# Designing a minibinder against a Methylobacterium currus nucleotidyltransferase

The target is a nucleotidyltransferase family protein from Methylobacterium currus.

Target sequence: MRHEDDRGGAAAADEAETAAALAQFTSDARRHYGARLLDLYLFGSRARGDARPDSDADVAVILADGAWRIIDEARVLADLSYDRLIEDGLDIQAHPVSQSAWNDPALHPNPALVRAMRRDARLIEGARRRNFGSGPRRPWPRPGSCSRQAARTARSAAPTPPPSRPCG

Starting binder sequence: MEEKREKARRAKVKLLMLMALMMSWMKEDKKDAGDDDDNDDDFIENIREFIVLIEEELEKYIKLLKEAEQ

Structure prediction before any mutation:
Amino acid sequence: MRHEDDRGGAAAADEAETAAALAQFTSDARRHYGARLLDLYLFGSRARGDARPDSDADVAVILADGAWRIIDEARVLADLSYDRLIEDGLDIQAHPVSQSAWNDPALHPNPALVRAMRRDARLIEGARRRNFGSGPRRPWPRPGSCSRQAARTARSAAPTPPPSRPCG
Amino acid sequence: MEEKREKARRAKVKLLMLMALMMSWMKEDKKDAGDDDDNDDDFIENIREFIVLIEEELEKYIKLLKEAEQ
Repeated sequence: MRHEDDRGGAAAADEAETAAALAQFTSDARRHYGARLLDLYLFGSRARGDARPDSDADVAVILADGAWRIIDEARVLADLSYDRLIEDGLDIQAHPVSQSAWNDPALHPNPALVRAMRRDARLIEGARRRNFGSGPRRPWPRPGSCSRQAARTARSAAPTPPPSRPCG
Repeated sequence: MEEKREKARRAKVKLLMLMALMMSWMKEDKKDAGDDDDNDDDFIENIREFIVLIEEELEKYIKLLKEAEQ
């Protein structure tokens, strides 16, 4: 009574498990970041549809501009990713990206990386911050949005921010 | 005993995740070499910051390994 190769249903189940893990990661990130979390995008091999079952999931985490550093948020996101690896078996490689750098890759320290993300990007379902007003469907970049001074001074210098924010 | 092993495992996995993230940065840099001089300085500084982070996580892992040996 064994039909081991009757059907390849494992690929569909793996996609459903992957989507559930990404949804939980999104929920965890929203709990940590609140309104600072704007969007999450899947990119890389899983977004292109050519991933192996044990490939990592590359995720761009779009954060509102502010006085934060990429490495501080990468540490936070790696901690959230660990929970998904242990609980769901999905290795999420999460990349924090500011809203300004997502909209203009030249503002990111590695513009080629952001351009590659944007080429493959697929919005993770349930991750998009919805505008409940009648405005445009996607957020528009604001000219001179514009708290550049705080971001510049904090970004370049700060060995100081301890990772003392609650992550829970 | 089991808790100390789990803490060491968590530290090891987080270390490997952060190393993979840094390698992802370095891999994409090859495709846009020479795009902008200002970005080269920012890129190098961010790699230095990643290395500091990785060293910090490595020290955590080493400490937990030593505690698990007792």

All structures here, and all verdicts on whether a change helps, harms or preserves binding, are computed rather than measured.

## The binder's second helix

Round 1 makes Asp42→Glu in the starting design, the first template. Binder Asp42 rests against target Pro109. Grafting this substitution onto the template leaves its predicted grip on the target about the same. Glu42 meets the same proline with the same charge, so the extra methylene seems to add little. The template keeps Asp42.

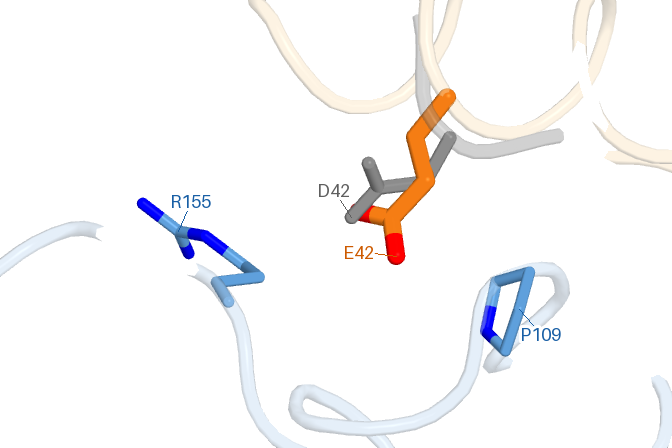
Asp42→Glu beside target Pro109 and Arg155, with the old side chain in gray, the new one in orange and target residues in blue. The close-ups each come from a single predicted structure, whose polar contacts are dashed; the discussion ignores those that don't recur across predictions.

Round 2 tries Lys60→Ile, replacing a positive charge that sits close to target Arg75. The variant's modelled interaction gains strength over the template. Ile60 makes no lasting target contact, while elsewhere binder Asn39 gains a hydrogen bond to the backbone of target Ala106. The likely benefit is relief of repulsion near Arg75, which pairs with binder Glu56 and Glu57. Ile60 is carried forward.

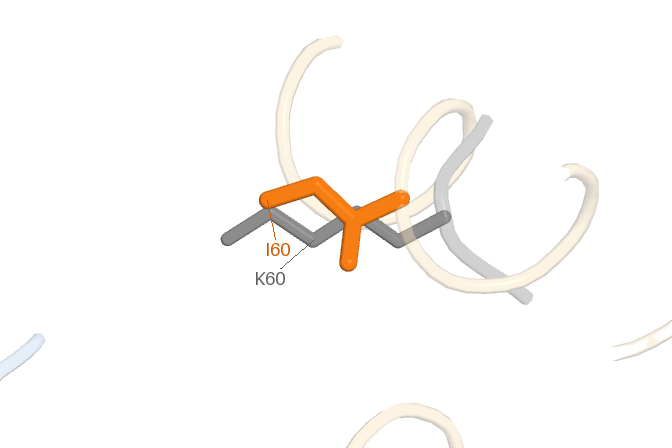
Lys60→Ile, with no target residue near enough to be drawn.

## The first helix along target Tyr82, Gln93 and His95

Round 3 combines Arg9→Gln, Leu18→Phe and Leu21→Tyr. Arg9 grazes target Tyr82, Leu18 lies against target Ala74 and Ala78, and Leu21 meets Gln93 and His95 on a target strand. Taken together, the substitutions appear binding-neutral in the prediction. Phe18 keeps only Ala78, Tyr21 contacts target Ala74, His95 and Pro96, and Gln9 has no stable partner. Binder Glu49 gains a salt bridge to target Arg69, but binder Glu6 and Arg10 lose polar links to target Asp79, Tyr82 and Asp83. Gains and losses may cancel, and the template stays.

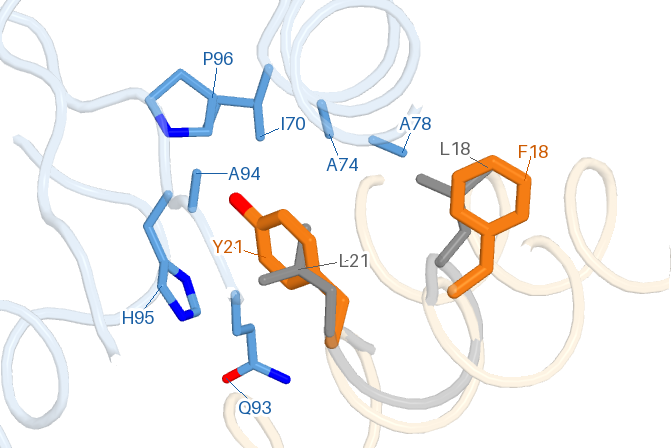
Leu21→Tyr and Leu18→Phe among target Ile70, Ala74, Ala78 and Gln93 through Pro96.

Round 4 pairs Met17→Lys with Ser24→Phe. Met17 lies against target Ala78, Ser81 and Leu85, and Ser24 just brushes target Gln93 and His95. The computed expectation is that the pair leaves binding essentially unchanged. Lys17 forms a salt bridge with target Asp91 and a hydrogen bond to the backbone of target Ile92, and its own backbone bonds to Gln93. Phe24 meets target His95 and Leu113. Binder Ala20 and Leu21 both lose hold of Gln93, perhaps offsetting these gains. Neither substitution is kept.

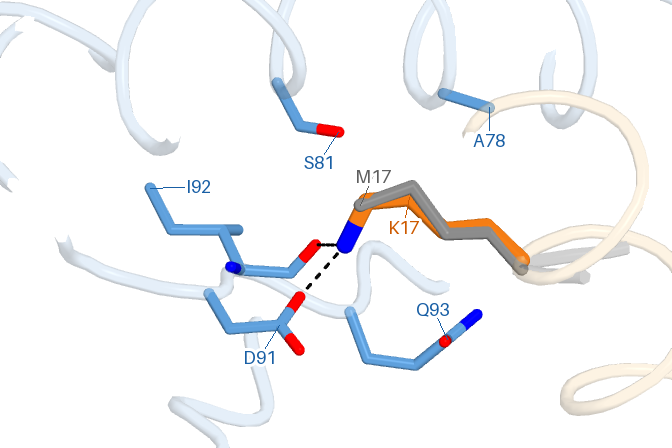
Met17→Lys near target Ala78, Ser81, Asp91, Ile92 and Gln93, with the old binder laid onto the new pose.

Round 5 tests Ser24→Asn, at the same serine beside target Gln93 and His95. Predicted affinity turns out lower. Asn24 settles against His95, but Gln93 again loses its hydrogen bond from the backbone of binder Ala20 and its contact with binder Leu21. A larger side chain here may shift the helix along the strand. Ser24 stays.

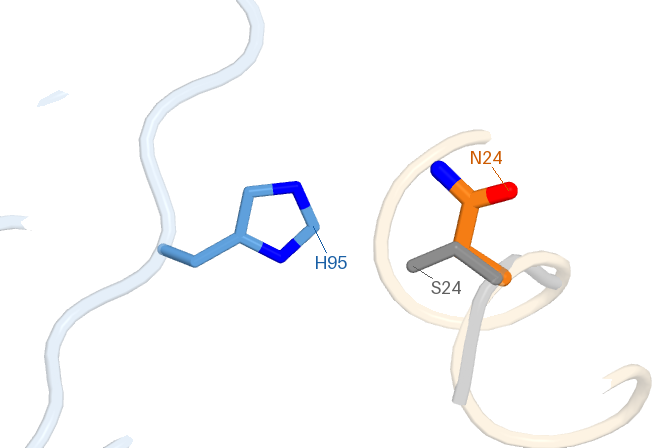
Ser24→Asn beside target His95, with the old binder laid onto the new pose.

## Around the target's Pro109 loop and neighboring surfaces

Round 6 brings Ala20→Val, Asp32→Ala and Phe50→Tyr. The Ala20 backbone bonds to target Gln93, Asp32 in the binder's loop forms a salt bridge with target Arg115, and Phe50 leans on target Ile71. In this variant, the modelled interaction is greatly weakened. Val20 touches Gln93 without the hydrogen bond, Ala32 lets go of Arg115, and Tyr50 still meets Ile71. Binder Asn39 also loses its hydrogen bonds to the backbone of target Ala106 and His108. The lost polar links are a plausible cause, though no single substitution can be blamed. The template stands.

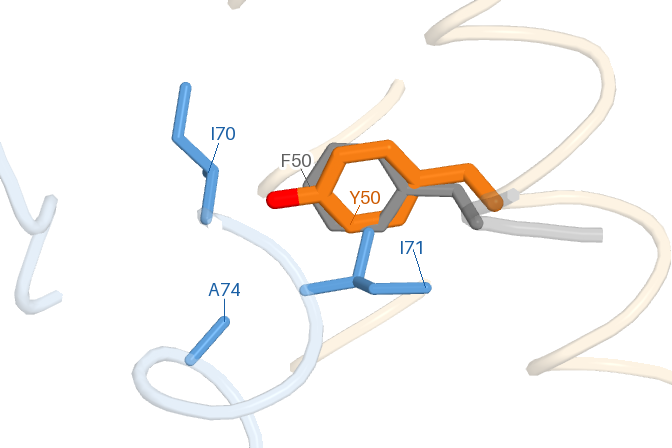
Phe50→Tyr beside target Ile70, Ile71 and Ala74.

Round 7 makes Phe43→Ile in the binder's second helix, where the ring lies against target Asn110. Grafting it onto the template is predicted to loosen the grip sharply. Ile43 finds no stable contact, binder Asn39 loses the same hydrogen bonds, and binder Asp35 loses its salt bridge to target Arg115. The ring's reach may help hold this whole region against the target. Phe43 is retained.

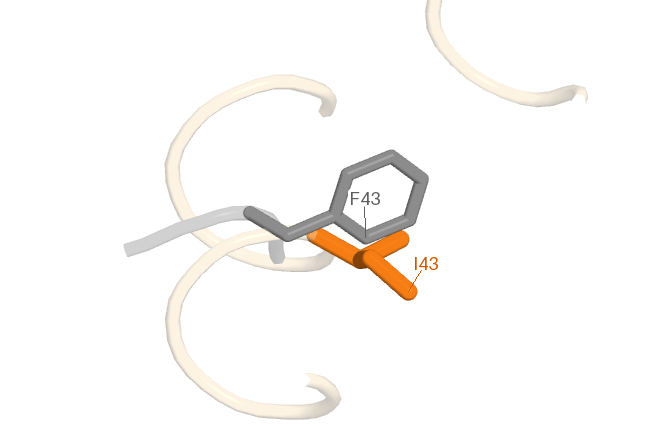
Phe43→Ile, with the old binder laid onto the new pose and no target residue near enough to be drawn.

Round 8 takes Ser24→Phe alone, replacing the serine that skims target Gln93 and His95. The computed interaction loses strength against the template. Phe24 reaches the target's own Phe43, His95 and Leu113, but binder Ala20 and Leu21 lose Gln93, and binder Trp25 no longer rests against target Asn110. Bulk again seems to disturb the neighbors, and Ser24 stays. Round 4 differs only by Lys17, which suggests that the lysine compensates there.

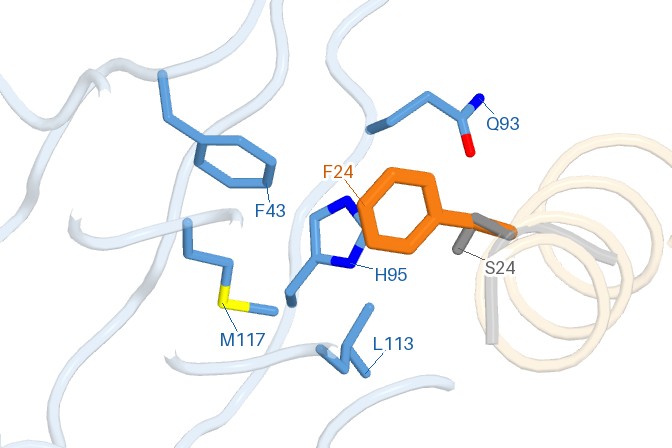
Ser24→Phe among target Phe43, Gln93, His95, Leu113 and Met117.

## The target's charged patches and the surface between them

Round 9 combines Arg10→Val, Asp35→Tyr and Asn39→Ser. Arg10 forms salt bridges with target Asp79 and Asp83 and lies against target Tyr82. Asp35 pairs with target Arg115, and Asn39 bonds to the backbone of target Ala106 and His108. Taken together, the substitutions appear to disfavor predicted binding strongly. The variant cannot be placed reliably on the target, so its contacts are unknown. Removing polar anchors at both ends of the interface may be too much to absorb. None is kept.

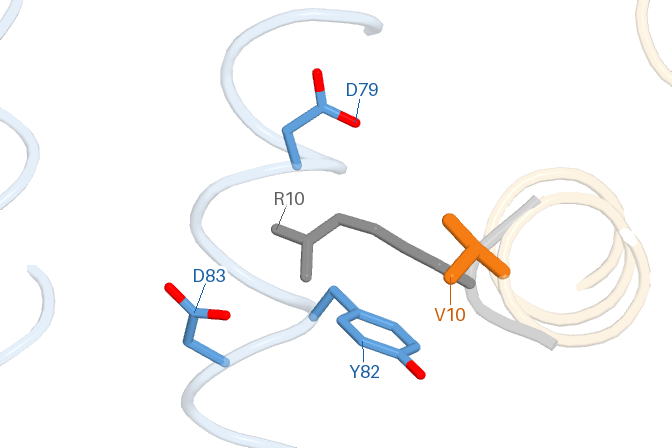
Arg10→Val with target Asp79, Tyr82 and Asp83.

Round 10 tries Arg10→Gln, Lys14→Leu and Leu53→Phe. Lys14 shares target Asp79 with Arg10, while Leu53 sits against target Ile71 and Arg75. The expectation from the model is that the set weakens binding severely. Again no dependable bound arrangement emerges. Neutral side chains cannot replace the salt bridges to the acidic patch, which offers one explanation, but crowding by Phe53 could also contribute. The template is unchanged.

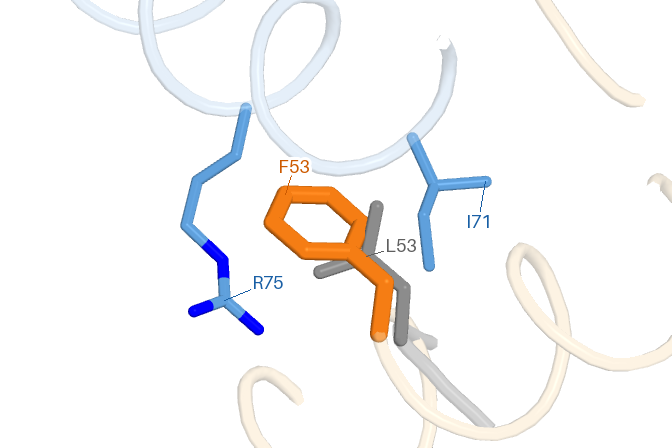
Leu53→Phe near target Ile71 and Arg75, with the variant laid onto the earlier design's pose.

Round 11 makes Trp25→Asn. The tryptophan spreads across target Ile70, His108, Pro109, Asn110 and Leu113, and its backbone bonds to Asn110. Predicted affinity turns out about the same. Asn25 retains only the backbone bond, while binder Phe50 gains contact with Ile70 and binder Lys14 meets the like-charged target Arg75. The contacts do not readily explain why losing so much packing costs so little. Trp25 stays.

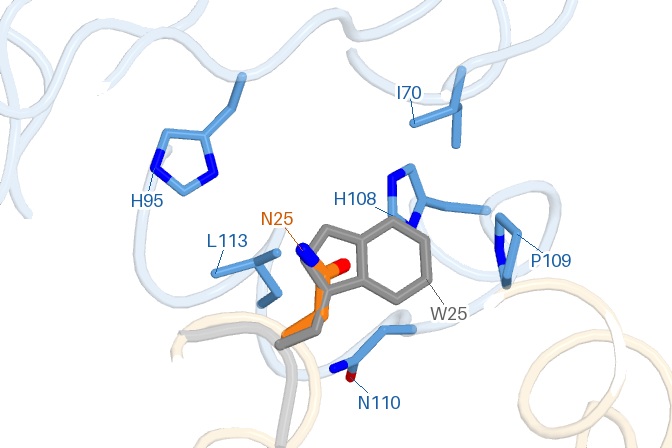
Trp25→Asn among target Ile70, His95, His108, Pro109, Asn110 and Leu113.

Round 12 combines Glu6→Asp, Met17→Lys and Ala20→Gly. Glu6 hydrogen-bonds to target Tyr82, Met17 touches target Ala78, Ser81 and Leu85, and the Ala20 backbone bonds to target Gln93. In this variant, the predicted interaction is strengthened. Asp6 keeps its bond, and Lys17 forms salt bridges with target Asp56 and Asp91. The Lys17 backbone takes over the bond to Gln93, which Gly20 only grazes. Binder Arg9, Val13 and Glu49 gain contacts with target Tyr82, Leu85 and Arg69 respectively, while binder Leu18 and Leu21 lose some packing. Charge pairing by Lys17 is a likely contributor, consistent with rounds 4 and 8, although this round does not isolate it. All three substitutions enter the template.

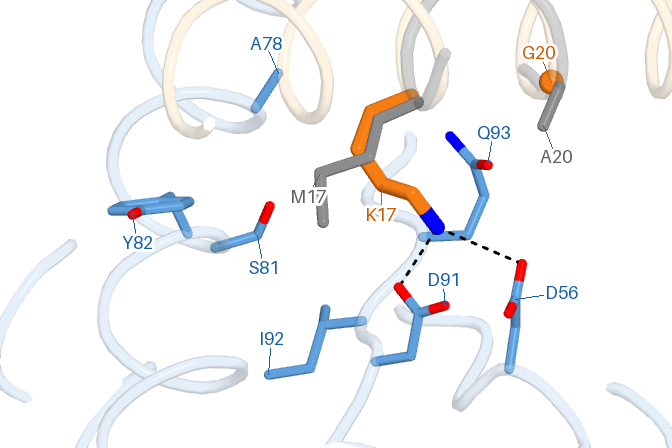
Met17→Lys and Ala20→Gly among target Asp56, Ala78, Ser81, Tyr82, Asp91, Ile92 and Gln93.

## Target Ala74 and the Asn110 region

Round 13 pairs Leu18→Ile with Asp29→Phe. Leu18 now rests on target Ala74, and Asp29, in the binder's loop, has no regular partner on the target. Grafting the pair onto the template improves its modelled grip. Ile18 only brushes target Ala78, whereas Phe29 lies against target Asn110. An aromatic face can cover a flat amide well, so the ring may be the source of the gain, but neither substitution is tested alone. Both are carried forward.

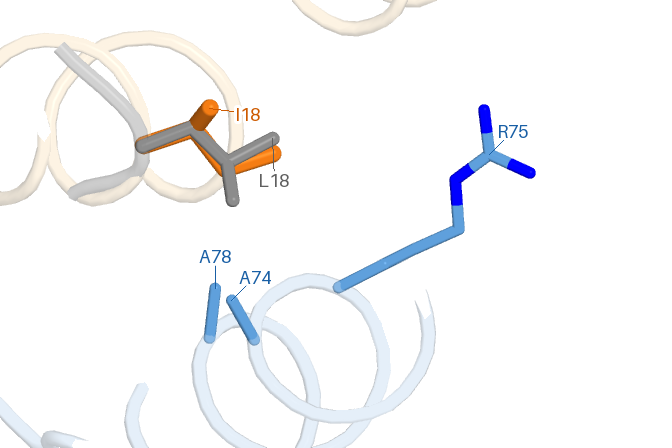
Leu18→Ile beside target Ala74, Arg75 and Ala78.

Round 14 brings Trp25→Asn, Asp32→Asn and Asp42→Lys. Trp25 covers the target surface around Asn110, Asp32 pairs with target Arg115, and Asp42 touches target Pro109. The variant's predicted interaction loses strength against the template. Asn25 keeps only its backbone bond, Asn32 trades Arg115 for contact with target Ala112, and Lys42 stays on Pro109. Binder Lys17 exchanges its bond to target Gln93 for bonds to target Ser81 and Ile92, and binder Asn39 loses its bonds to the target backbone. Since Asn25 is tolerated on an earlier template, suspicion falls on the charge changes or on the combination. None is adopted.

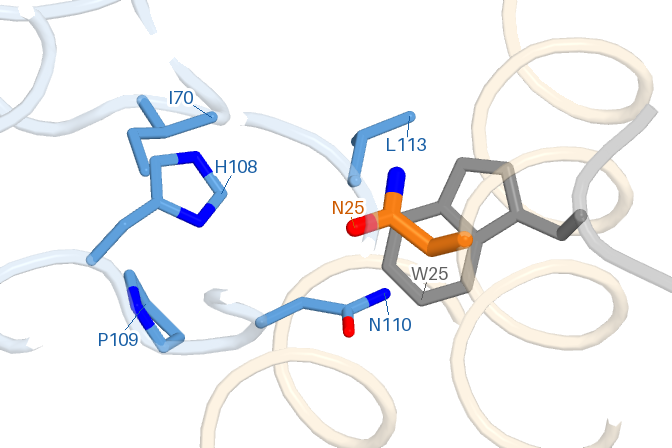
Trp25→Asn with target Ile70, His108, Pro109, Asn110 and Leu113.

Round 15 tests binder Phe43→Ser, at the ring that rests on target Asn110. Taken on its own, it appears to disfavor binding heavily in the prediction. Ser43 makes a backbone-to-backbone hydrogen bond with target Pro109, binder Asp32 shifts its packing from target Arg115 to Ala112, and the bonds from binder Asn39 to the target backbone disappear again. With isoleucine and serine both falling short, the ring's size and shape probably matter more than hydrophobicity alone. Phe43 stays.

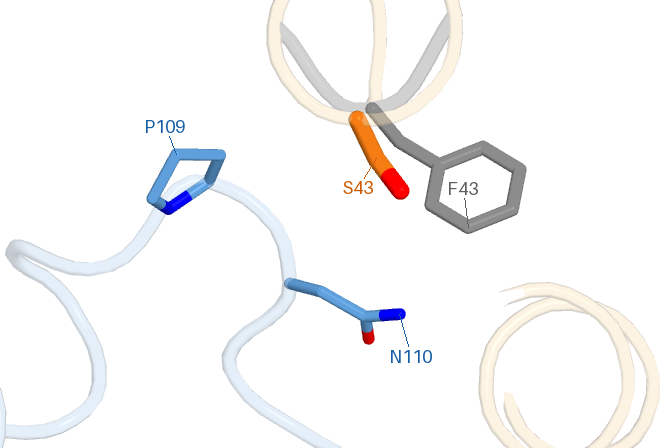
Phe43→Ser near target Pro109 and Asn110, with the old binder laid onto the new pose.

## The flanks of the first helix

Round 16 makes Lys7→Glu, at a position with no persistent target contact. The computed expectation is that binding is essentially unchanged. Glu7 also has no partner, which probably explains why the charge reversal is tolerated. Elsewhere, binder Lys17 gains contacts with target Ser81 and Ile92, and binder Asp32 loses its packing against target Arg115. The template keeps Lys7.

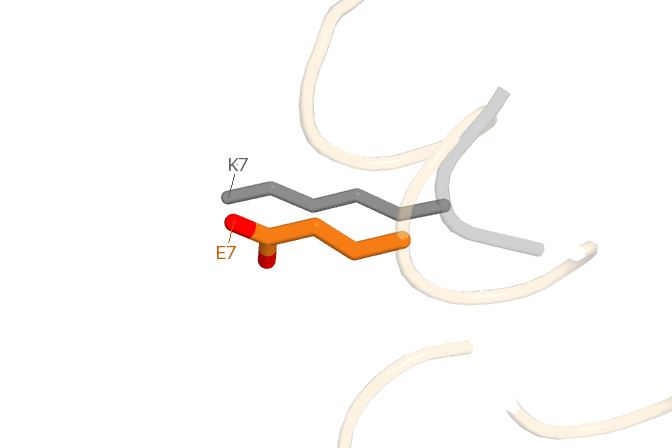
Lys7→Glu, with no target residue near enough to be drawn.

Round 17 combines Lys4→Leu, Lys7→Glu and Glu28→Ile. Neither lysine holds the target, while Glu28 lies against target Leu113. Modelled affinity turns out much the same. Leu4 and Glu7 remain unengaged, Ile28 touches target Ala112 as well as Leu113, and binder Lys17 gains the same contacts as in round 16. The added nonpolar contact seems too modest to matter, and the template stands.

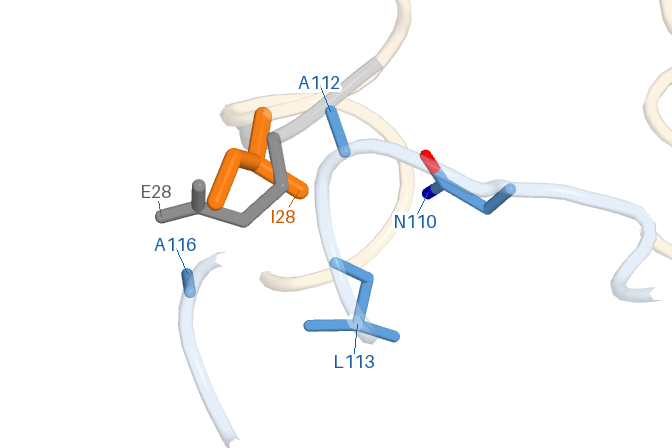
Glu28→Ile beside target Asn110, Ala112, Leu113 and Ala116.

## The whole interface

The best design is the template from round 13, carrying Glu6→Asp, Met17→Lys, Leu18→Ile, Ala20→Gly, Asp29→Phe and Lys60→Ile. It is predicted to bind far better than the starting design, and its interface is modelled with confidence.

Final binder sequence: MEEKRDKARRAKVKLLKIMGLMMSWMKEFKKDAGDDDDNDDDFIENIREFIVLIEEELEIYIKLLKEAEQ

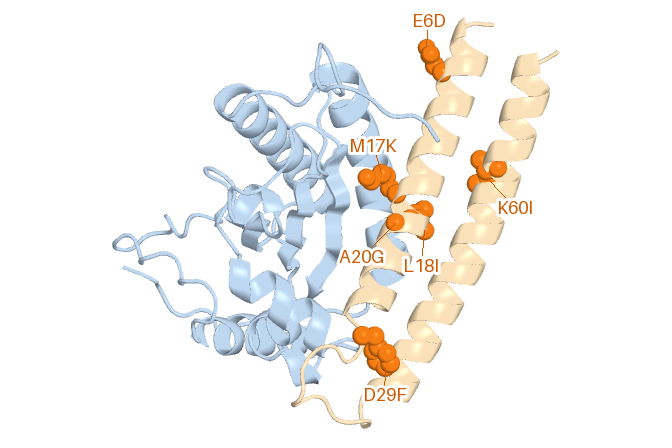
The final complex, with the target in pale blue, the binder in pale orange and side chains that differ from the start as orange spheres.

The predictions favor a binder that matches the target's charges patch by patch. Positive side chains suit binder positions 10 and 14, near target Asp79 and Asp83, and position 17, near target Asp91. Acidic side chains suit binder positions 32 and 35 opposite target Arg115, position 49 opposite target Arg69, and positions 56 and 57 opposite target Arg75. Nearby, binder position 60 does better with neutral isoleucine than with lysine.

Against the target loop around Asn110, the predictions favor an aromatic ring at binder position 43, possibly another at 29, and an asparagine at 39 that bonds to the target backbone. Every variant that loses those bonds fares worse. Binder position 24 is best kept small, and the favored designs retain a backbone hydrogen bond from the first helix to target Gln93. Binder positions 4, 7, 28 and even 25 tolerate the replacements tried in at least one setting, and 42 accepts glutamate.

The changes to avoid, on these predictions, are shrinking binder Phe43, enlarging Ser24 and placing a positive charge at position 60. Stripping the charge from binder Arg10 or Asp32 also looks risky, though that evidence comes only from combined substitutions.